An antibody Fv against UPF0122 protein IAB00_00875

An aspartate stands among the leucines of a helix in UPF0122 protein IAB00_00875, our target from Bacillota, with an acidic loop nearby. All structures here are computed, and each gain or loss in binding is a prediction, never a measurement.

Target: MHKPEKLKELGKKLLLFDVYGGLLTEKQQQALALTYNDDYSLGEIAALLHISRQAVFDSIRRSEELLQSYEVKLGLIARNRREQQLIERLKLAEQNADWLEVAAVRQALSQELYD

Starting antibody: VH: QVQLQQPGADLVRPGVSVKLSCKASGYDFEDSAMNWVKQRPGQGLEWIGMIRILYGIVRLSQKFKDKATLTVDKSSSTAYMQLSSPTSEDSAVYYCARGPVTRLYIDYWGQGTLVTVSA VL: DIVLTQSPASLTVSLGQRATISCRASKSLRLIWALSYEWYQQKPGQPPKLLIYRKKKLKSGIPARFSGSGSRTDFTLTINPVEADDVATYYCQQSSWNSRTFGGGTKLEIK

Numbering runs sequentially along each chain. HC and LC mark the antibody's heavy and light chains; unmarked residues are the target's, including that aspartate, Asp18. Each mutant is made from, and compared with, the best design so far, called the parent sequence.

What happens with HC Y55F and LC L35M/S36I? HC Tyr55 rests on Gly11 and Leu15, LC Leu35 contacts Leu34 and hydrogen-bonds to Tyr40 through its backbone, and LC Ser36 grazes Tyr40. The predicted effect is strongly negative. No reliable pose emerges, so the cause stays open.

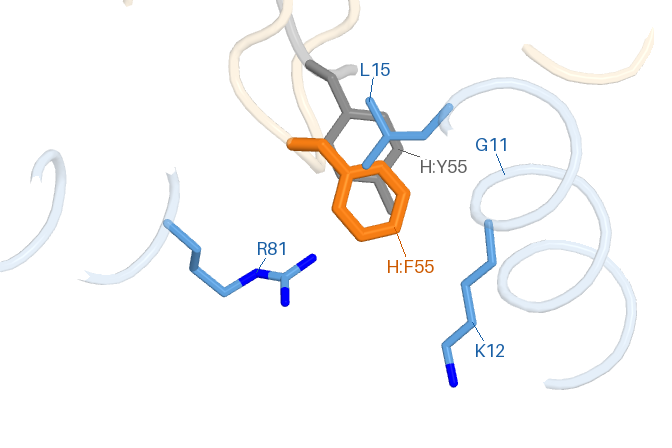
HC Y55F beside Gly11, Lys12 and Leu15, with the old side chain gray, the new one orange and target residues blue. These views use one predicted model apiece and draw its polar contacts as dashes; the discussion ignores those that don't recur across predictions.

How about HC I57Y with LC A34D? HC Ile57 lies against Leu15 and Asp18, while LC Ala34 has no lasting contact. The predicted effect is positive, and both changes enter the parent sequence. HC Tyr57 hydrogen-bonds to the Asp18 backbone, as isoleucine's side chain cannot, and HC Leu54 settles on Leu7 and Gly11. These gains may outweigh HC Arg59 losing its bonds to Asp18. LC Asp34 still makes no lasting contact.

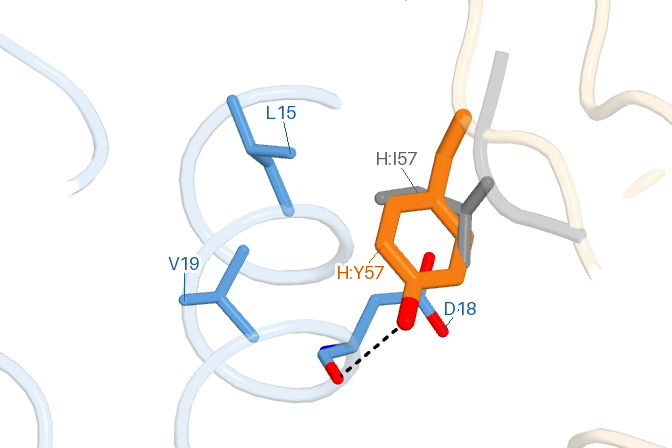
HC I57Y with Leu15, Asp18 and Val19.

What follows from HC D31N and LC R30F? HC Asp31 leans on Leu7, and LC Arg30 brushes Glu26. Here the predicted effect is strongly negative. HC Asn31 keeps Leu7 and LC Phe30 skims Gln30, but HC Leu54 leaves the helix and HC Tyr55 loses Leu14, perhaps loosening the hydrophobic fit.

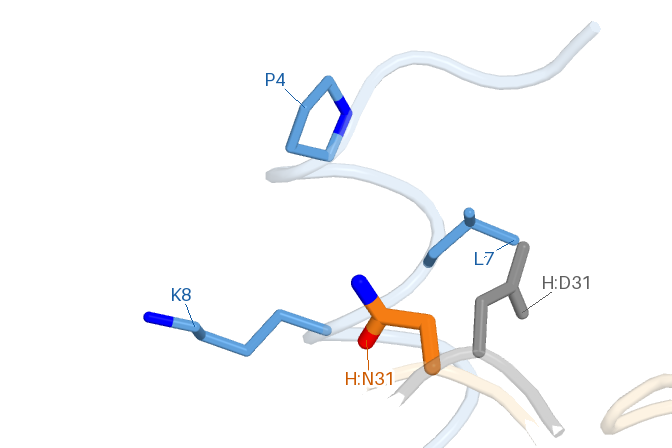
HC D31N near Pro4, Leu7 and Lys8, with the old binder overlaid on the new pose.

Where does LC I32Y/W97M lead? LC Ile32 touches Gln30; LC Trp97 covers Leu14, Phe17, Ala33 and Tyr36 and hydrogen-bonds to Asp18. It has a strongly negative predicted effect, with no dependable pose. Methionine lacks tryptophan's broad ring and NH donor, a plausible cost, though the added tyrosine may also matter.

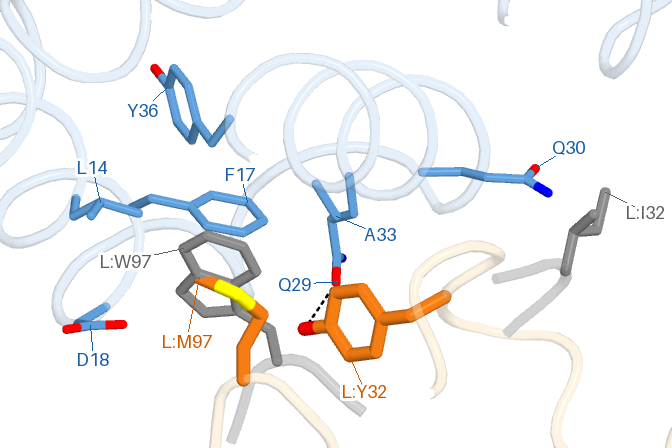
LC I32Y/W97M with Leu14, Phe17, Asp18, Gln30 and Tyr36.

And HC V101L with LC Y53F? HC Val101 only just reaches Leu14, as framework residue LC Tyr53 does Asp39. The predicted effect is positive, so both are carried forward. HC Leu101 now packs against Leu14, its extra carbon probably closing a hydrophobic gap, and HC Arg103 gains a salt bridge to Asp39. LC Phe53 remains marginal.

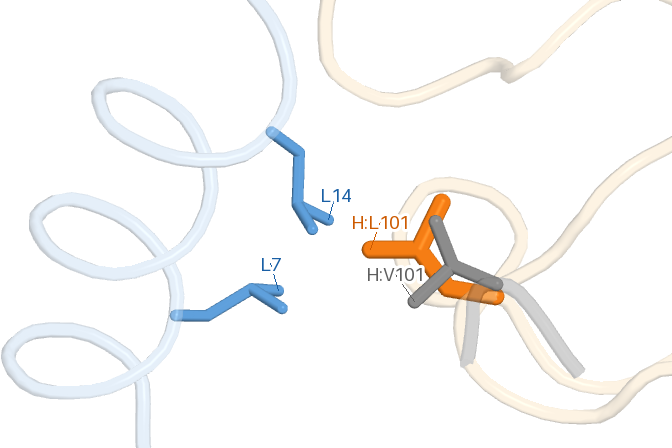
HC V101L beside Leu7 and Leu14.

What does HC D31N/Y55A do? HC Asp31 now grazes Leu7, while HC Tyr55 spans Gly11, Leu14, Leu15 and Asp18, hydrogen-bonding to the aspartate. Its predicted effect is sharply negative. HC Asn31 packs on Leu7, but HC Ala55 retains only Leu15. Losing the ring and hydroxyl seems costly, although HC D31N was also in an earlier losing mutant.

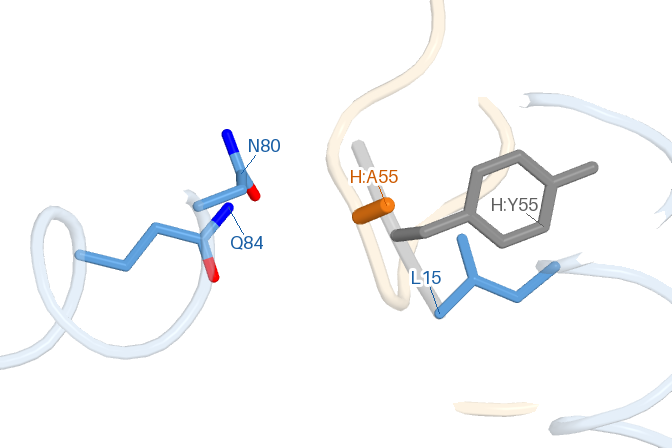
HC Y55A with Leu15, Asn80 and Gln84, the old binder overlaid on the new pose.

What of HC R52Y with LC W33N/W97F? HC Arg52 forms a salt bridge with Asp18, LC Trp33 lies on Gln30, and LC Trp97 contacts Leu14, Phe17, Tyr36 and Asp18. A strongly negative effect is predicted, and the pose shifts. HC Tyr52 hydrogen-bonds to Asp18, LC Asn33 makes only glancing contacts, and LC Phe97 slides toward Gly21, Gly22 and Gln29. Asp18 loses its salt bridge and its hydrogen bonds from HC Tyr55 and LC Trp97, which may explain the drop.

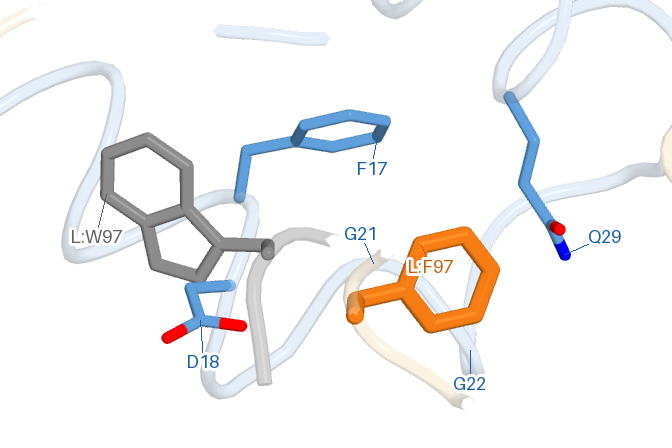
LC W97F among Phe17, Asp18, Gly21, Gly22 and Gln29, with the old binder overlaid on the new pose.

How does HC Y57L/T102K fare? HC Tyr57 bonds to the Asp18 backbone, and HC Thr102 lightly touches Leu10, Leu14 and Tyr36 through Asp38. The predicted effect is strongly negative, even though HC Lys102 forms a salt bridge with Asp38. HC Leu57 keeps only packing on Asp18. Possibly the long, charged lysine sits poorly against Leu10, or the aromatic ring is missed.

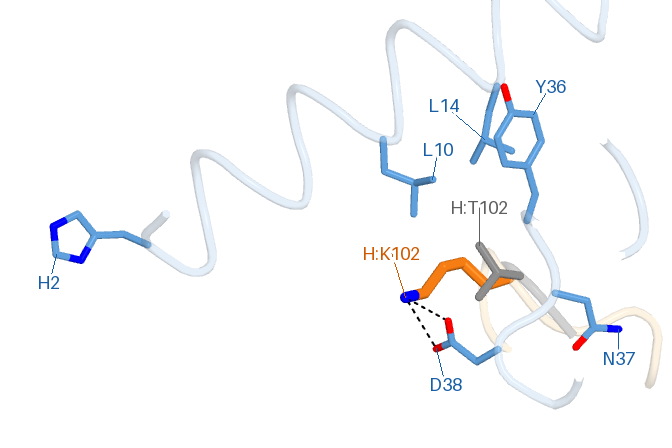
HC T102K with Leu10, Leu14, Tyr36, Asn37 and Asp38.

What about HC Y57F/R103D? HC Tyr57 has that same backbone bond, and HC Arg103 pairs with Asp38 and Asp39. The predicted effect is about neutral, and the parent sequence stays. HC Phe57 merely packs on Asp18, and HC Asp103 has no stable contact. HC Arg59 regains its Asp18 salt bridge, perhaps compensating, so neither HC Tyr57's hydroxyl nor HC Arg103 looks indispensable.

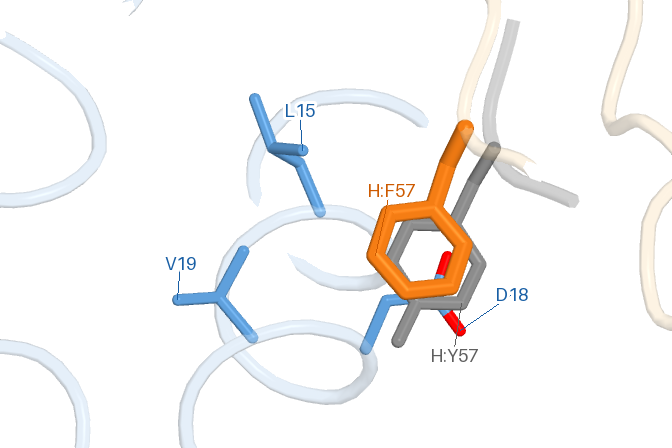
HC Y57F beside Leu15, Asp18 and Val19.

What comes of HC Y105R with LC L35D? HC Tyr105 brushes Asp39; LC Leu35 still contacts Leu34 and Tyr40. Essentially no effect is predicted, and neither change is kept. HC Arg105 pairs with Asp39 while HC Arg103 loses its bridge to Asp38, possibly an even trade. LC Asp35 rests on Tyr40 alone.

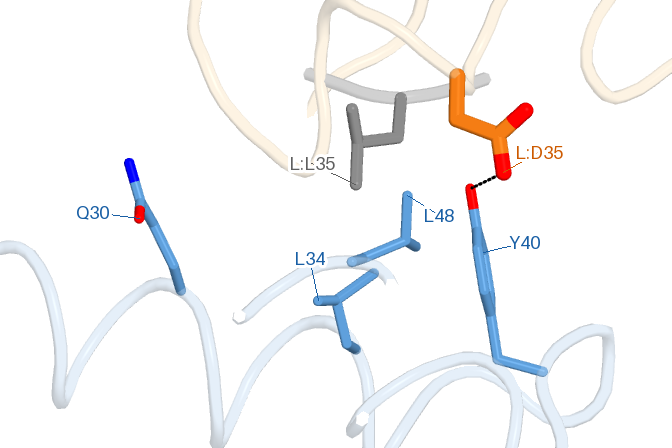
LC L35D with Gln30, Leu34, Tyr40 and Leu48.

Where do HC R52M and LC L29I take us? HC Arg52 pairs with Asp18, and LC Leu29 has no persistent target contact. The predicted effect is heavily negative, and no pose can be trusted. Uncharged methionine cannot form the salt bridge, a likely but unisolated cause.

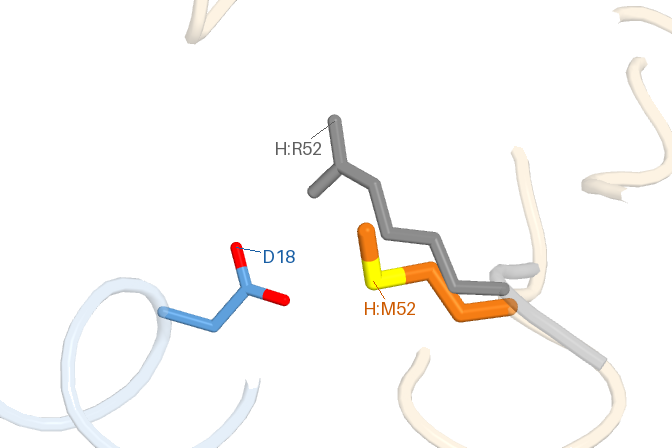
HC R52M beside Asp18, with the mutant overlaid on the earlier design's pose.

And if LC L29I accompanies HC L101F? LC Leu29 makes no regular contact, and HC Leu101 sits on Leu14. This mutant's predicted effect is strongly negative. HC Phe101 reaches Leu7, Leu10, Gly11 and Leu14, while LC Ile29 stays out of contact. The added contacts do not explain the loss: the ring may crowd the helix, or the isoleucine may disturb its own loop.

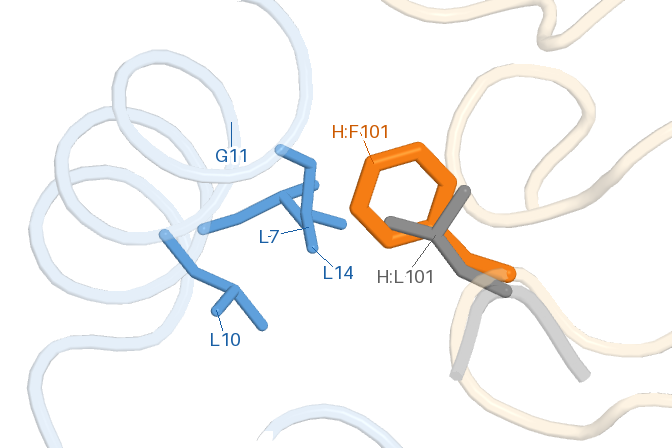
HC L101F among Leu7, Leu10, Gly11 and Leu14.

What does HC D31E/R52L/Y55V bring? HC Asp31 grazes Leu7, HC Arg52 pairs with Asp18, and HC Tyr55 lies along the helix, also bonding to Asp18. The predicted effect is strongly negative, with no credible pose. Neither leucine nor valine offers the carboxylate a polar partner, which probably contributes.

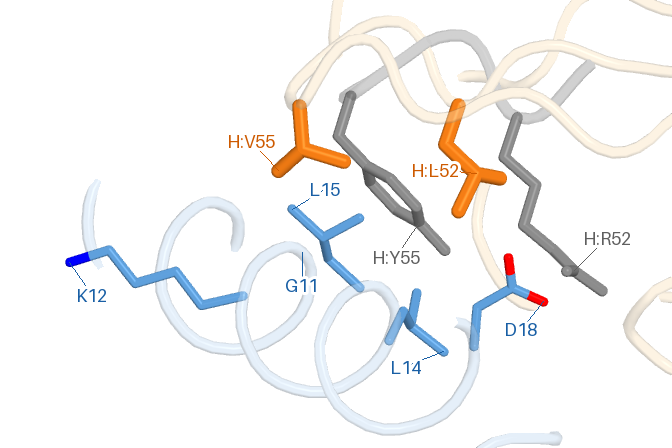
HC R52L/Y55V with Gly11, Leu14, Leu15 and Asp18.

How does LC L35T/F53Y/N98Y compare? LC Leu35 contacts Leu34 and Tyr40, LC Phe53 skims Asp39, and LC Asn98 skims Asp18. The predicted effect is positive, and this becomes the parent sequence, with LC Tyr53 restored. LC Tyr98 hydrogen-bonds to Gln29, and HC Arg59 again pairs with Asp18. Since LC Thr35 only grazes Tyr40 and LC Tyr53 has no lasting contact, the longer reach of LC Tyr98 is a plausible source of the gain.

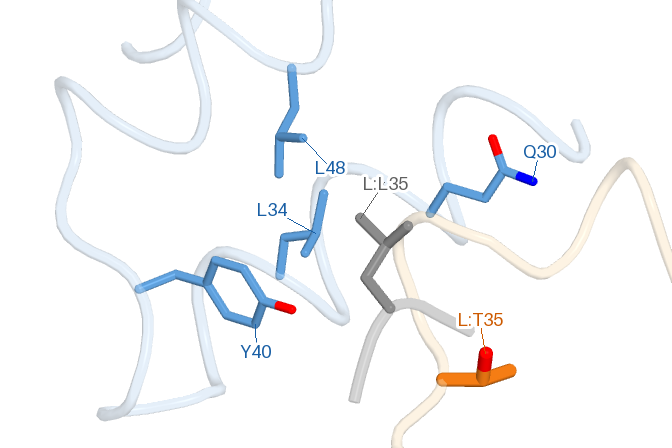
LC L35T with Gln30, Leu34, Tyr40 and Leu48.

What happens under HC T102G with LC D34N? HC Thr102 now hydrogen-bonds to Asp38, including backbone to backbone, and LC Asp34 rests on Gln30. The predicted effect is strongly negative, and the pose is uncertain. Glycine removes the hydroxyl and may make the loop too flexible, though the lost LC charge could contribute.

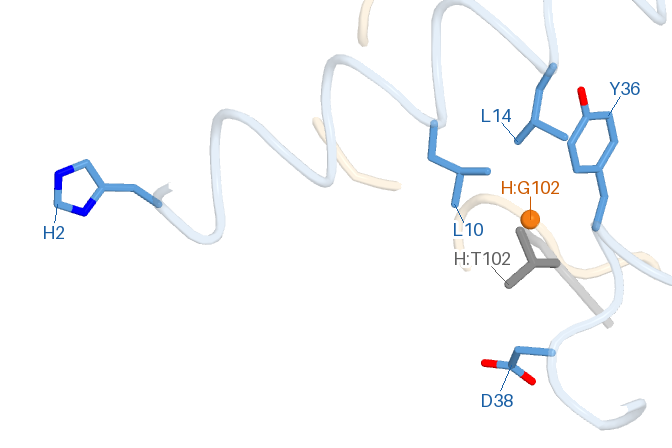
HC T102G near Leu10, Leu14, Tyr36 and Asp38.

What results from HC D28P/Y55W with LC Y98G? HC Asp28 brushes Met1, His2 and Leu7, HC Tyr55 holds Leu14, Leu15 and Asp18, and LC Tyr98 bonds to Gln29. A large negative effect is predicted, in a different pose. HC Pro28 loses contact, HC Trp55 lies on Gly11, Lys12 and Leu15, and LC Gly98 bonds to Asp18 through its backbone. Losing the tyrosines' hydrogen bonds may be part of the cost.

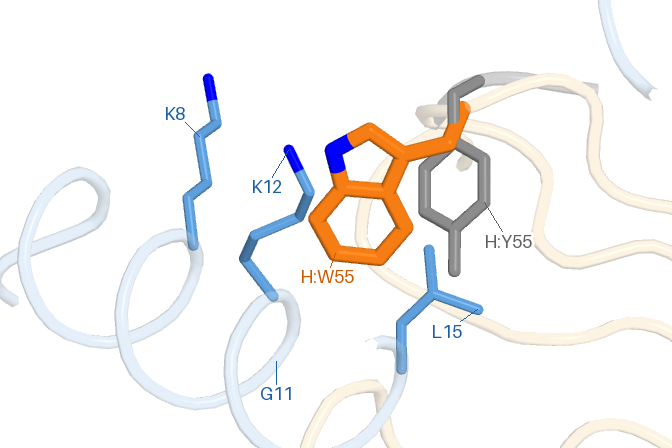
HC Y55W with Lys8, Gly11, Lys12 and Leu15, the old binder overlaid on the new pose.

The best design carries HC I57Y/V101L and LC A34D/L35T/N98Y. It has a confidently modelled interface and is predicted to bind far better than the start.

Final antibody: VH: QVQLQQPGADLVRPGVSVKLSCKASGYDFEDSAMNWVKQRPGQGLEWIGMIRILYGYVRLSQKFKDKATLTVDKSSSTAYMQLSSPTSEDSAVYYCARGPLTRLYIDYWGQGTLVTVSA VL: DIVLTQSPASLTVSLGQRATISCRASKSLRLIWDTSYEWYQQKPGQPPKLLIYRKKKLKSGIPARFSGSGSRTDFTLTINPVEADDVATYYCQQSSWYSRTFGGGTKLEIK

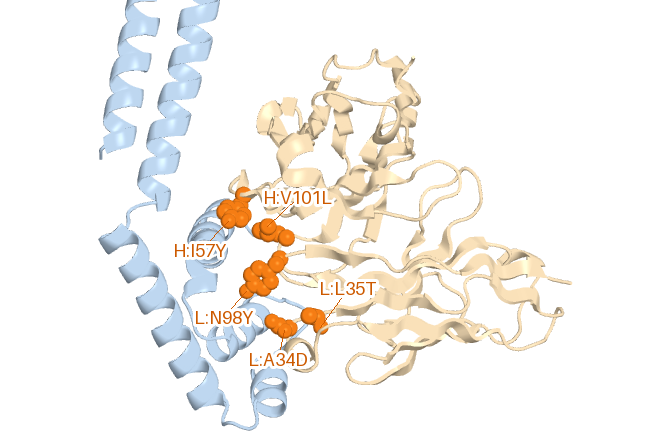
The final complex, with the target pale blue, the binder pale orange and side chains that differ from the start as orange spheres.

So what does this target want? The predictions favor surrounding Asp18 with positive charge and hydrogen-bond donors, from HC Arg52, HC Arg59, HC Tyr55 and LC Trp97, with those rings also covering Leu14, Leu15 and Phe17. They favor leucines at HC 54 and 101 against the hydrophobic helix face, an aromatic ring at HC 57, a small polar threonine at HC 102 for Asp38, and tyrosine at LC 98 for Gln29. HC 103 and LC 35 appear more tolerant.

The predictions discourage replacing HC Arg52, HC Tyr55, HC Thr102 or LC Trp97, and possibly HC Asp31, or enlarging HC Leu101 to phenylalanine. Extra salt bridges to the acidic loop offer no assured gain. Because every mutant combines changes, each single-position preference remains an inference.